# An acidic helix and its hydrophobic neighbors: redesigning a nanobody interface

The most distinctive residue of this site is an aspartate on a target helix. It sits one helical turn from a glutamate and close to a hydrophobic patch, so a binder here has to serve both negative charge and exposed hydrophobic surface. The target is an antibiotic biosynthesis monooxygenase family protein from Aquabacterium sp., and the binder is a nanobody, a single antibody domain that makes contact mainly through three loops, CDR1, CDR2 and CDR3.

Every structure and outcome below is computed, not measured, so effects on binding are to be read as predictions rather than experimental findings. Whether any of these designs binds in reality is unknown.

Target sequence: MHITRINRFFAKPHLAEDLHEFLNSVLPTLRKAPGCQSAQLLRGKDDPHEFVLIEQWDSVAAHKSGAQIIPPDQFDVVLPMLAKPPTGSYYVAG

Starting nanobody: QVQLVESGGGLVQAGGSLRLSCAASGFTGVVWRMEWYRQAPGKEREGLARVNYGGHGTRYADSVKGRFTISRDNAKNTVYLQMNSLKPEDTAVYYCNVLVASRKKGAKDYWGQGTQVTVSA

The predicted pose of the binder on its target:
């Protein structure tokens, strides 16, 4: 049993490589979070400024607890790199 | 006010070594990325080396790969360029560049004033 979390990020024009490096840098910590089954970073094939984090979690509660592992000061780094606010949603197997 | 203080430049004979430093202060946010550039007379400014906050994304220009090493001390917000096996062709003004990320000011690049490196034959 699992819940899928999909997060979307769009980099500002000159910051796509910085965002790519940032998102890659948080993957190891995210994968070790209690209840995280997997995490995968995808980059837009047609738009290299788009990034998607696809995560599998034991539950919504596990994801919410796992998100708190990322220190708040990392939002000071990632948010300024984005062209628009990030989005995220939960999904179940269809 | 953001300040970048560069040091370590000077005159050195070919084959010698120098270590450049650039300390960033006076900012709000995180210094995410630090880079070194150089510009020789009559030439375009050239990117040499880069390092991000976590040490990921370290990159070097082919012209300096194997001879120069970039590193950073996050506690001091200082970036270093260890330059070995220097050649007369390395003669240039060396600049540091940093990207500071903050919620208030966004992500902005800042440049140092530059430090002269002269390598004699």
């Amino acid at each position: 049993m699992h819940i899928t979390r999909i997060n979307r990020f769009f980099a500002k024009p000159h910051l796509a490589e910085d965002l790519h490096e940032f998102l890659n840098s948080v993957l190891p910590t995210l994968r070790k979070a209690p209840g995280c089954q997997s995490a995968q970073l995808l980059r837009g094939k047609d738009d290299p400024h788009e990034f998607v984090l696809i995560e599998q979690w034991d539950s919504v509660a596990a994801h919410k607890s796992g998100a708190q592992i990322i220190p708040p000061d990392q939002f000071d780094v990632v948010l300024p790199m984005l062209a628009k606010p990030p989005t995220g949603s939960y999904y179940v197997a269809g | 006010q953001v300040q970048l203080v560069e040091s370590g430049g000077g005159l050195v004979q070919a084959g010698g070594s120098l270590r450049l430093s650039c300390a960033a202060s006076g900012f709000t946010g995180v210094v995410w990325r630090m880079e070194w550039y150089r510009q020789a007379p009559g030439k375009e400014r050239e990117g040499l080396a880069r390092v991000n906050y976590g040490g990921h994304g370290t990159r070097y220009a082919d012209s300096v790969k194997g001879r120069f090493t970039i590193s950073r001390d996050n506690a001091k917000n200082t970036v270093y360029l260890q330059m070995n096996s220097l050649k007369p062709e390395d003669t240039a003004v060396y600049y540091c560049n940093v990207l500071v990320a903050s919620r208030k000011k966004g992500a902005k690049d800042y440049w140092g004033q530059g430090t002269q490196v002269t390598v004699s034959a």

Residues are numbered sequentially along each chain shown, not by an antibody scheme. The aspartate is target D18 and the glutamate is target E21. In the starting model, binder W32 and R33 (CDR1) both engage D18, while R50, N52 and R59 (CDR2) reach toward E21, with R50 also pairing with D18. Binder V30 (CDR1) and A101 (CDR3) cover target V77, A101 and A107 (CDR3) touch target P80, and R103 (CDR3) pairs with target D76. Each round below is compared with the reference, meaning the best design so far. The starting nanobody is the first reference.

## Round 1: L99V and R103P

Do L99V and R103P, two CDR3 substitutions made together, strengthen how the binder holds onto the target?

Result: No, predicted binding gets much weaker, and the reference stays. In the reference, L99 rests against target L15, and R103 forms a salt bridge with target D76. With both substitutions the model finds no trustworthy placement, so no new contacts can be read. Proline carries no charge and cannot keep the salt bridge, which probably contributes, but the pair doesn't show how much each substitution costs.

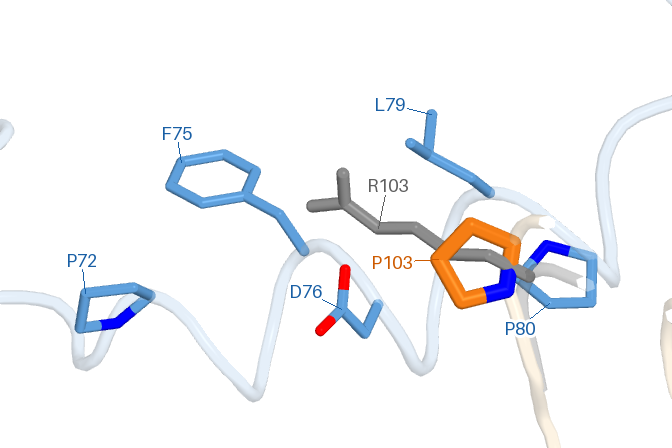
Close-up of R103P, with the old side chain in gray, the new one in orange, and target residues P72, F75, D76, L79 and P80 in blue. These views use one predicted model apiece and draw its polar contacts as dashes; the text follows the consensus of the predictions, so the two can differ.

## Round 2: L99Q and R103A

Would L99Q and R103A, at the same two CDR3 positions, disrupt binding to the target?

Result: Yes, binding is predicted to be badly disrupted, and the reference is unchanged. L99 gives up its hydrophobic side chain for a polar one, and R103 loses its charge. The contacts with target L15 and D76 can no longer be placed with confidence. As in round 1, the charge that pairs with D76 is gone, a likely part of the problem, though position 99 changes as well and neither substitution is isolated.

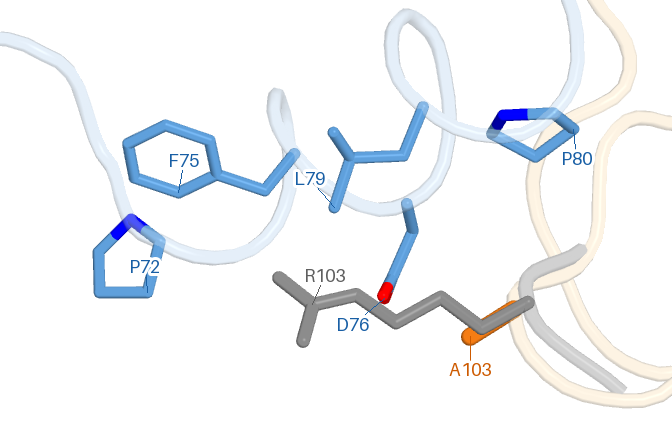
Close-up of R103A, laid onto the earlier design's pose, with target residues P72, F75, D76, L79 and P80.

## Round 3: N52S and A107E

Is binding gained or reduced with N52S in CDR2 and A107E in CDR3?

Result: Reduced, by a wide margin in the prediction, so the reference stands. N52 hydrogen-bonds to target E21, and A107 sits against target P80. After the substitutions, neither contact belongs to a dependable model. Glutamate is much larger than alanine, so crowding beside P80 is a plausible cause, but N52S could also contribute.

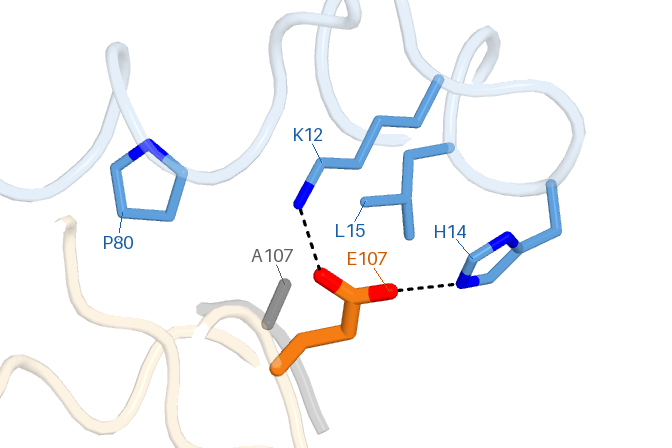
Close-up of A107E, with target residues K12, H14, L15 and P80.

## Round 4: Y53R

Can you tell me, please, whether binding to the target gets worse or better with the Y53R variant, a single substitution in CDR2?

Result: Better, most likely, according to the model. Y53R is carried forward, and the reference now has R53. Neither the old tyrosine nor the new arginine keeps a steady contact with the target, so the contacts don't explain the gain. One possible inference is that an added positive charge is favorable near a surface rich in aspartate and glutamate, even without a defined salt bridge.

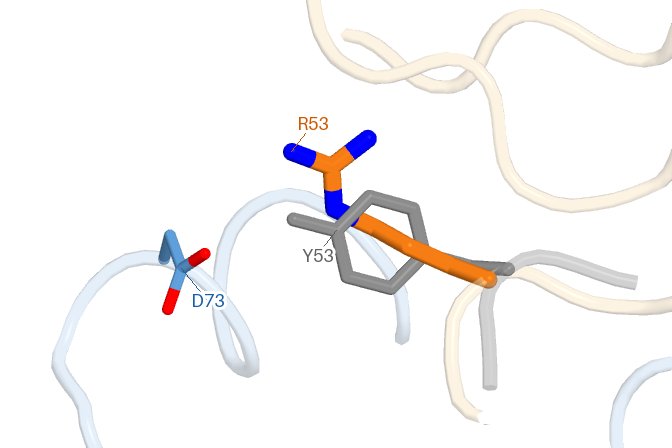
Close-up of Y53R, with target residue D73.

## Round 5: K105T

Classify the effect of K105T, a CDR3 substitution, on interface affinity: enhancing, neutral, or detrimental?

Result: Neutral, as predicted, and the reference keeps K105. The lysine has no steady contact with the target, and neither does the threonine. Losing a positive charge here has no visible cost, which suggests that charge matters less at this position than where it meets an acidic target residue directly.

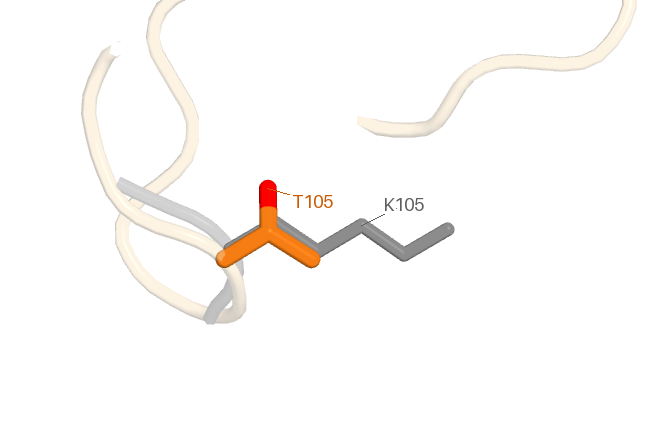
Close-up of K105T, where no target residue is close enough to be drawn.

## Round 6: L99Y

If it isn't too much trouble, could you let me know whether L99Y, a lone CDR3 substitution, is likely to hurt the interaction with the target?

Result: Yes, it likely hurts it; the predicted loss is plain, though not among the largest, and L99 stays in the reference. In the current reference, L99 lies against target L15 and D18. Y99 keeps the contact with L15 but loses the one with D18. Tyrosine is bulkier than leucine and probably fits this small contact less well.

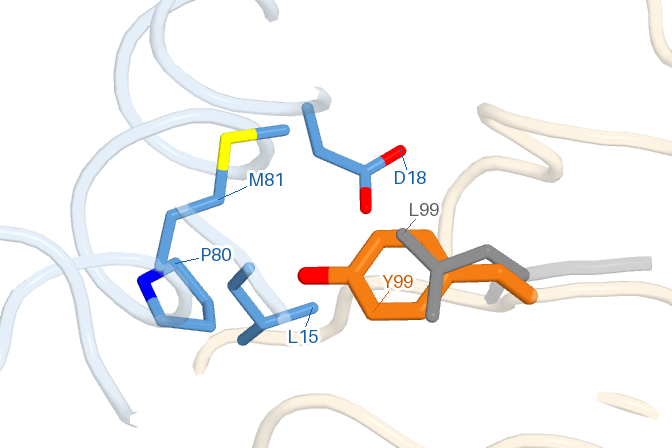
Close-up of L99Y, with target residues L15, D18, P80 and M81.

## Round 7: V100T and A107E

Do V100T and A107E, both in CDR3, strengthen how the binder holds onto the target?

Result: No, binding is predicted to be far weaker, and the reference is kept. V100 has no steady target contact to lose, while A107 touches target P80. The variant yields no reliable arrangement of the two proteins. A107E also appears in round 3 with a similarly large loss, which puts suspicion on the larger, charged side chain, but V100T is not tested separately.

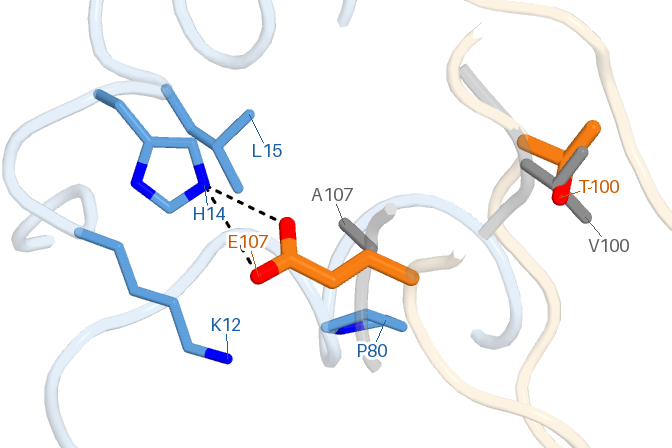
Close-up of A107E and V100T, with target residues K12, H14, L15 and P80.

## Round 8: V30T and N52T

Would V30T in CDR1 and N52T in CDR2 disrupt binding to the target?

Result: No, predicted binding looks undisturbed, and the reference doesn't change. T30 still covers target V77, as V30 does. N52 makes only a marginal contact with target E21 in this reference, whereas T52 rests against it more firmly. Valine and threonine are similar in size, which may be why position 30 tolerates the exchange.

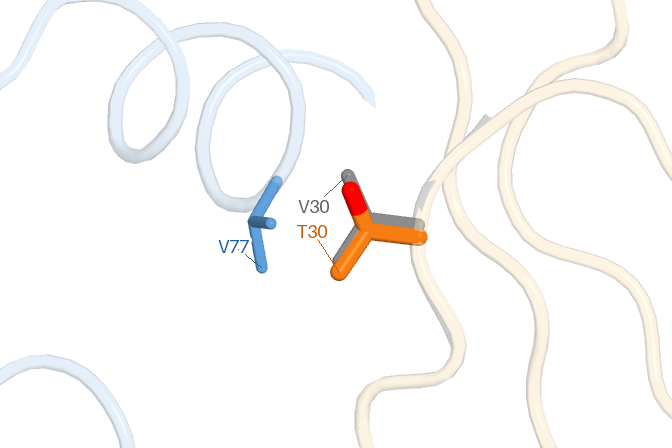
Close-up of V30T, with target residue V77.

## Round 9: V30T and G54L

Is binding gained or reduced with V30T in CDR1 and G54L in CDR2?

Result: Neither; the prediction is essentially unchanged, and so is the reference. T30 holds the contact with target V77. G54 has no steady contact, and L54 only grazes target S25. So slight an added contact is consistent with a level result, although the two substitutions could also offset each other.

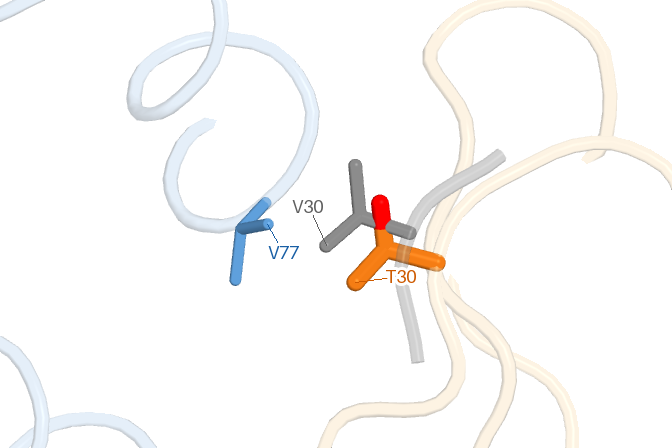
Close-up of V30T as made alongside G54L, with target residue V77.

## Round 10: A49G and G54L

Can you tell me, please, whether binding to the target gets worse or better with the variant carrying A49G, in the framework, and G54L, in CDR2?

Result: Worse, most likely, and by a large predicted margin, so the reference remains. Neither A49 nor G54 steadily touches the target, and the variant's own pose is too uncertain to interpret. G54L comes out level beside V30T in round 9, which directs suspicion toward A49G. Glycine is more flexible than alanine and might loosen the support beneath CDR2, but this pair cannot prove it.

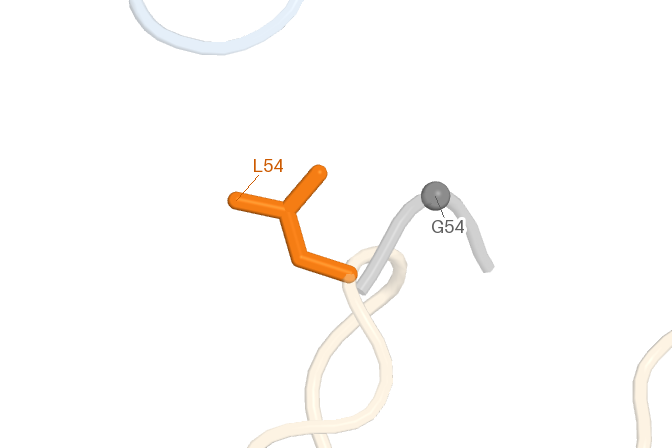
Close-up of G54L, where no target residue is close enough to be drawn.

## Round 11: N52T

Classify the effect of N52T, now alone in CDR2, on interface affinity: enhancing, neutral, or detrimental?

Result: Neutral, in the model's estimate, and the reference retains N52. The asparagine barely meets target E21, while T52 makes a fuller contact with it. That local improvement brings no overall predicted gain in this background, a reminder that one better contact need not make a better design.

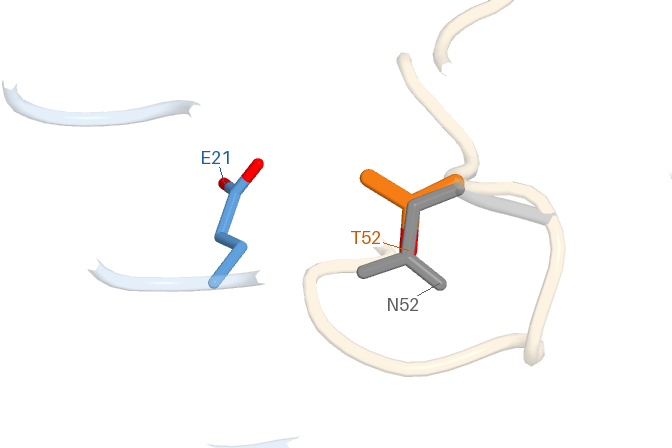
Close-up of N52T, with target residue E21.

## Round 12: G54L and A101L

If it isn't too much trouble, could you let me know whether G54L in CDR2 with A101L in CDR3 is likely to hurt the interaction with the target?

Result: No, it should actually help, the model predicts. Both substitutions are carried forward, and the reference now has R53, L54 and L101. A101 touches target V77 and P80; L101 keeps both and adds M81. L54 just brushes target S25. Some contacts elsewhere are lost: W32 with E21, L99 with D18, and A107 with P80. The larger hydrophobic side chain at 101 probably suits its hydrophobic neighbors, but A101L is not tested alone, so the credit stays shared.

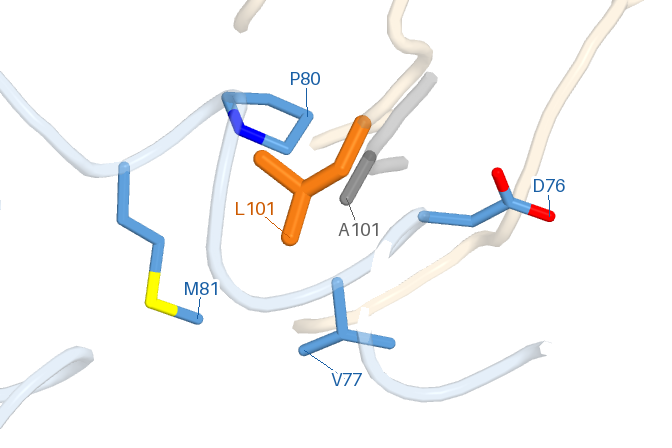
Close-up of A101L, with target residues D76, V77, P80 and M81.

## Round 13: N52T and D109H

Do N52T in CDR2 and D109H in CDR3 strengthen how the binder holds onto the target?

Result: Yes, predicted binding is stronger, and both substitutions enter the reference. In this reference, N52 hydrogen-bonds to target E21; T52 keeps that bond and also rests against the residue. Neither D109 nor H109 steadily touches the target. Removing a negative charge from a binder that faces an acidic site may help, but D109H is never isolated. N52T alone is neutral in round 11, though that was before L54 and L101 were present.

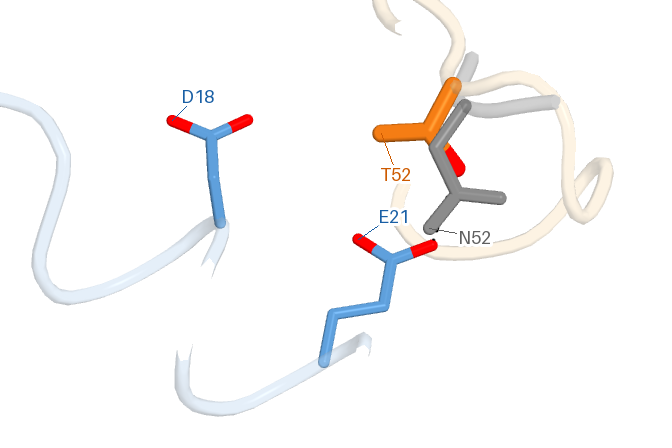
Close-up of N52T, with target residues D18 and E21.

## Round 14: A107K

Would A107K, a single CDR3 substitution, disrupt binding to the target?

Result: Yes, binding is predicted to be severely disrupted, and A107 stays in the reference. The alanine only skims target K12, L15 and P80. K107 packs against L15 and gains a salt bridge with D18, yet the whole pose shifts. W32 gains contact with E21, and L54 with F22 and Q74, but T52 loses its hydrogen bond to E21 and R103 its contact with D76. A long side chain probably doesn't fit here without displacing established contacts.

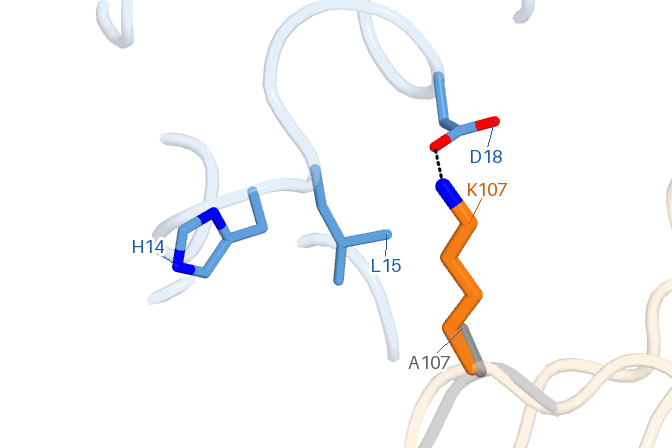
Close-up of A107K, with the old binder laid onto the new pose and target residues H14, L15 and D18.

## Round 15: L54F and G106A

Is binding gained or reduced with L54F in CDR2 and G106A in CDR3?

Result: Reduced, and heavily so in the prediction; the reference is unchanged. L54 lies against target E21, whereas F54 moves to target F22 and S25. At position 106, glycine and alanine alike make only faint contact with target K12 and P80. These contacts don't account for so large a loss, and the pair leaves its source open.

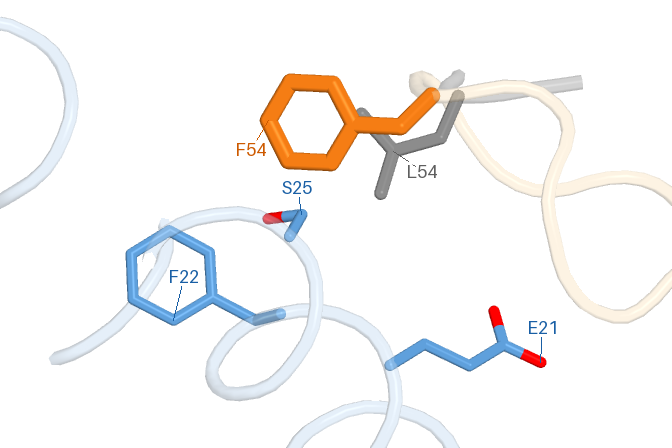
Close-up of L54F, with target residues E21, F22 and S25.

## Round 16: L99I and L101S

Can you tell me, please, whether binding to the target gets worse or better with the variant carrying L99I and L101S, both in CDR3?

Result: Worse, most likely, with a large predicted drop, so the reference holds. I99 loses the faint contact L99 has with target L15. S101 keeps V77 but gives up P80 and M81. The pose also shifts: W32 loses its hydrogen bond and packing with D18, and R33 trades its salt bridge with D18 for one with E21. W32 gains contact with E21, and V30 with D73. Small, polar serine probably covers the hydrophobic patch poorly, though L99I may add to the damage.

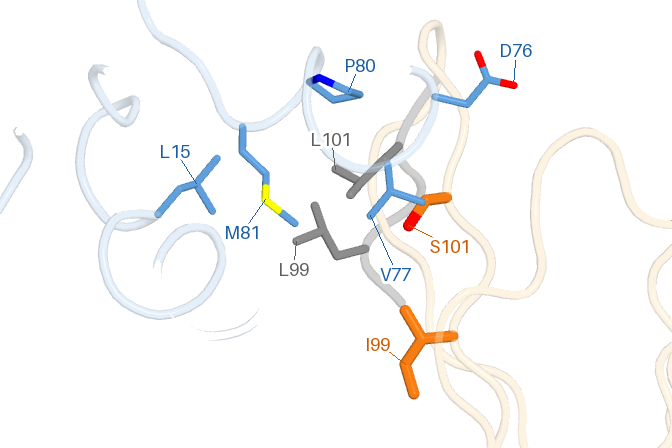
Close-up of L101S and L99I, with target residues L15, D76, V77, P80 and M81.

## Round 17: L101Y and A107I

Classify the effect of L101Y and A107I, both in CDR3, on interface affinity: enhancing, neutral, or detrimental?

Result: Detrimental, strongly so by prediction, and the reference stays as it is. L101 covers target V77, P80 and M81, while A107 lightly touches K12, L15 and P80. The variant gives no pose firm enough to show what replaces these contacts. Both new side chains are larger than the ones they replace, so crowding is a reasonable inference, but its location is not resolved.

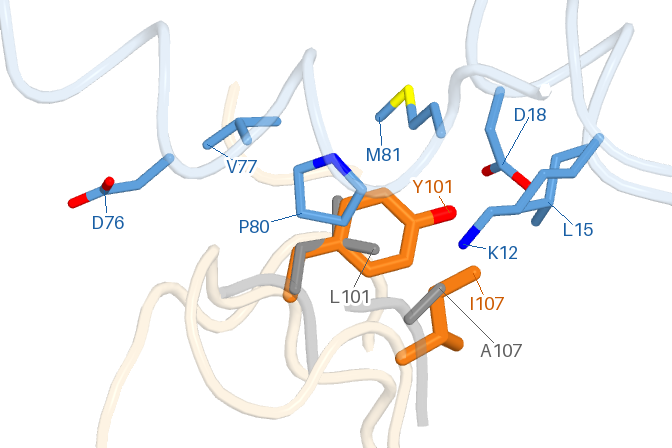
Close-up of L101Y and A107I, with target residues K12, L15, D18, D76, V77, P80 and M81.

## The best design

The best design is the reference left standing after round 17. It differs from the starting nanobody by N52T, Y53R, G54L, A101L and D109H, and its predicted binding is far better.

Final nanobody: QVQLVESGGGLVQAGGSLRLSCAASGFTGVVWRMEWYRQAPGKEREGLARVTRLGHGTRYADSVKGRFTISRDNAKNTVYLQMNSLKPEDTAVYYCNVLVLSRKKGAKHYWGQGTQVTVSA

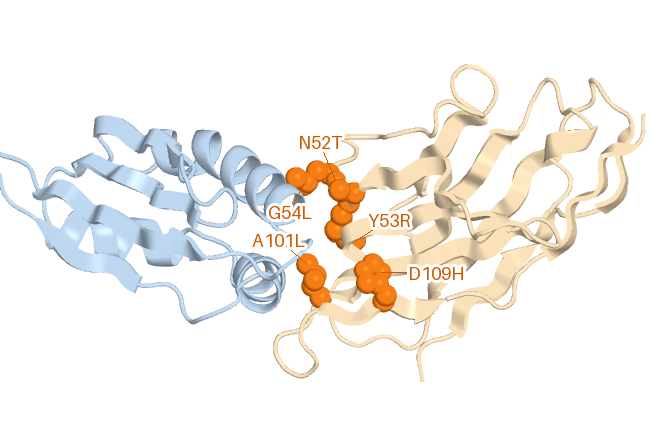
The whole final complex, with the target in pale blue, the binder in pale orange, and the side chains that differ from the start as orange spheres.

## What this target wants from a binder

The predictions favor a binder that answers the acidic helix and the hydrophobic patch together. In the final model, W32 hydrogen-bonds to D18 and also covers F22, V77 and M81, while R33 forms a salt bridge with D18. Neither was substituted, so their importance is inferred from their contacts. An aromatic side chain at 32 and a positive one at 33 look worth keeping.

At 52, a small polar side chain that reaches E21 is favored: threonine is neutral in one background and part of a gain in another. Arginine at 53 is the one gain isolated to a single substitution, although no contact explains it. Leucine at 54 is acceptable in the final background, while phenylalanine there, tested only with G106A, is not supported.

In CDR3, leucine at 101 appears to suit V77, P80 and M81; serine and tyrosine both accompany large losses, each beside another substitution. Position 103 seems to need its arginine near D76, since both uncharged replacements fare badly, though always with a change at 99. Leucine is the safest choice at 99, where tyrosine alone is worse. V30 can become threonine without apparent cost.

The clearest warning concerns position 107. Lysine alone is strongly unfavorable there despite a new salt bridge, and glutamate and isoleucine appear only in variants that fare badly. The predictions favor keeping alanine, and judging any new contact by whether the rest of the interface stays in place.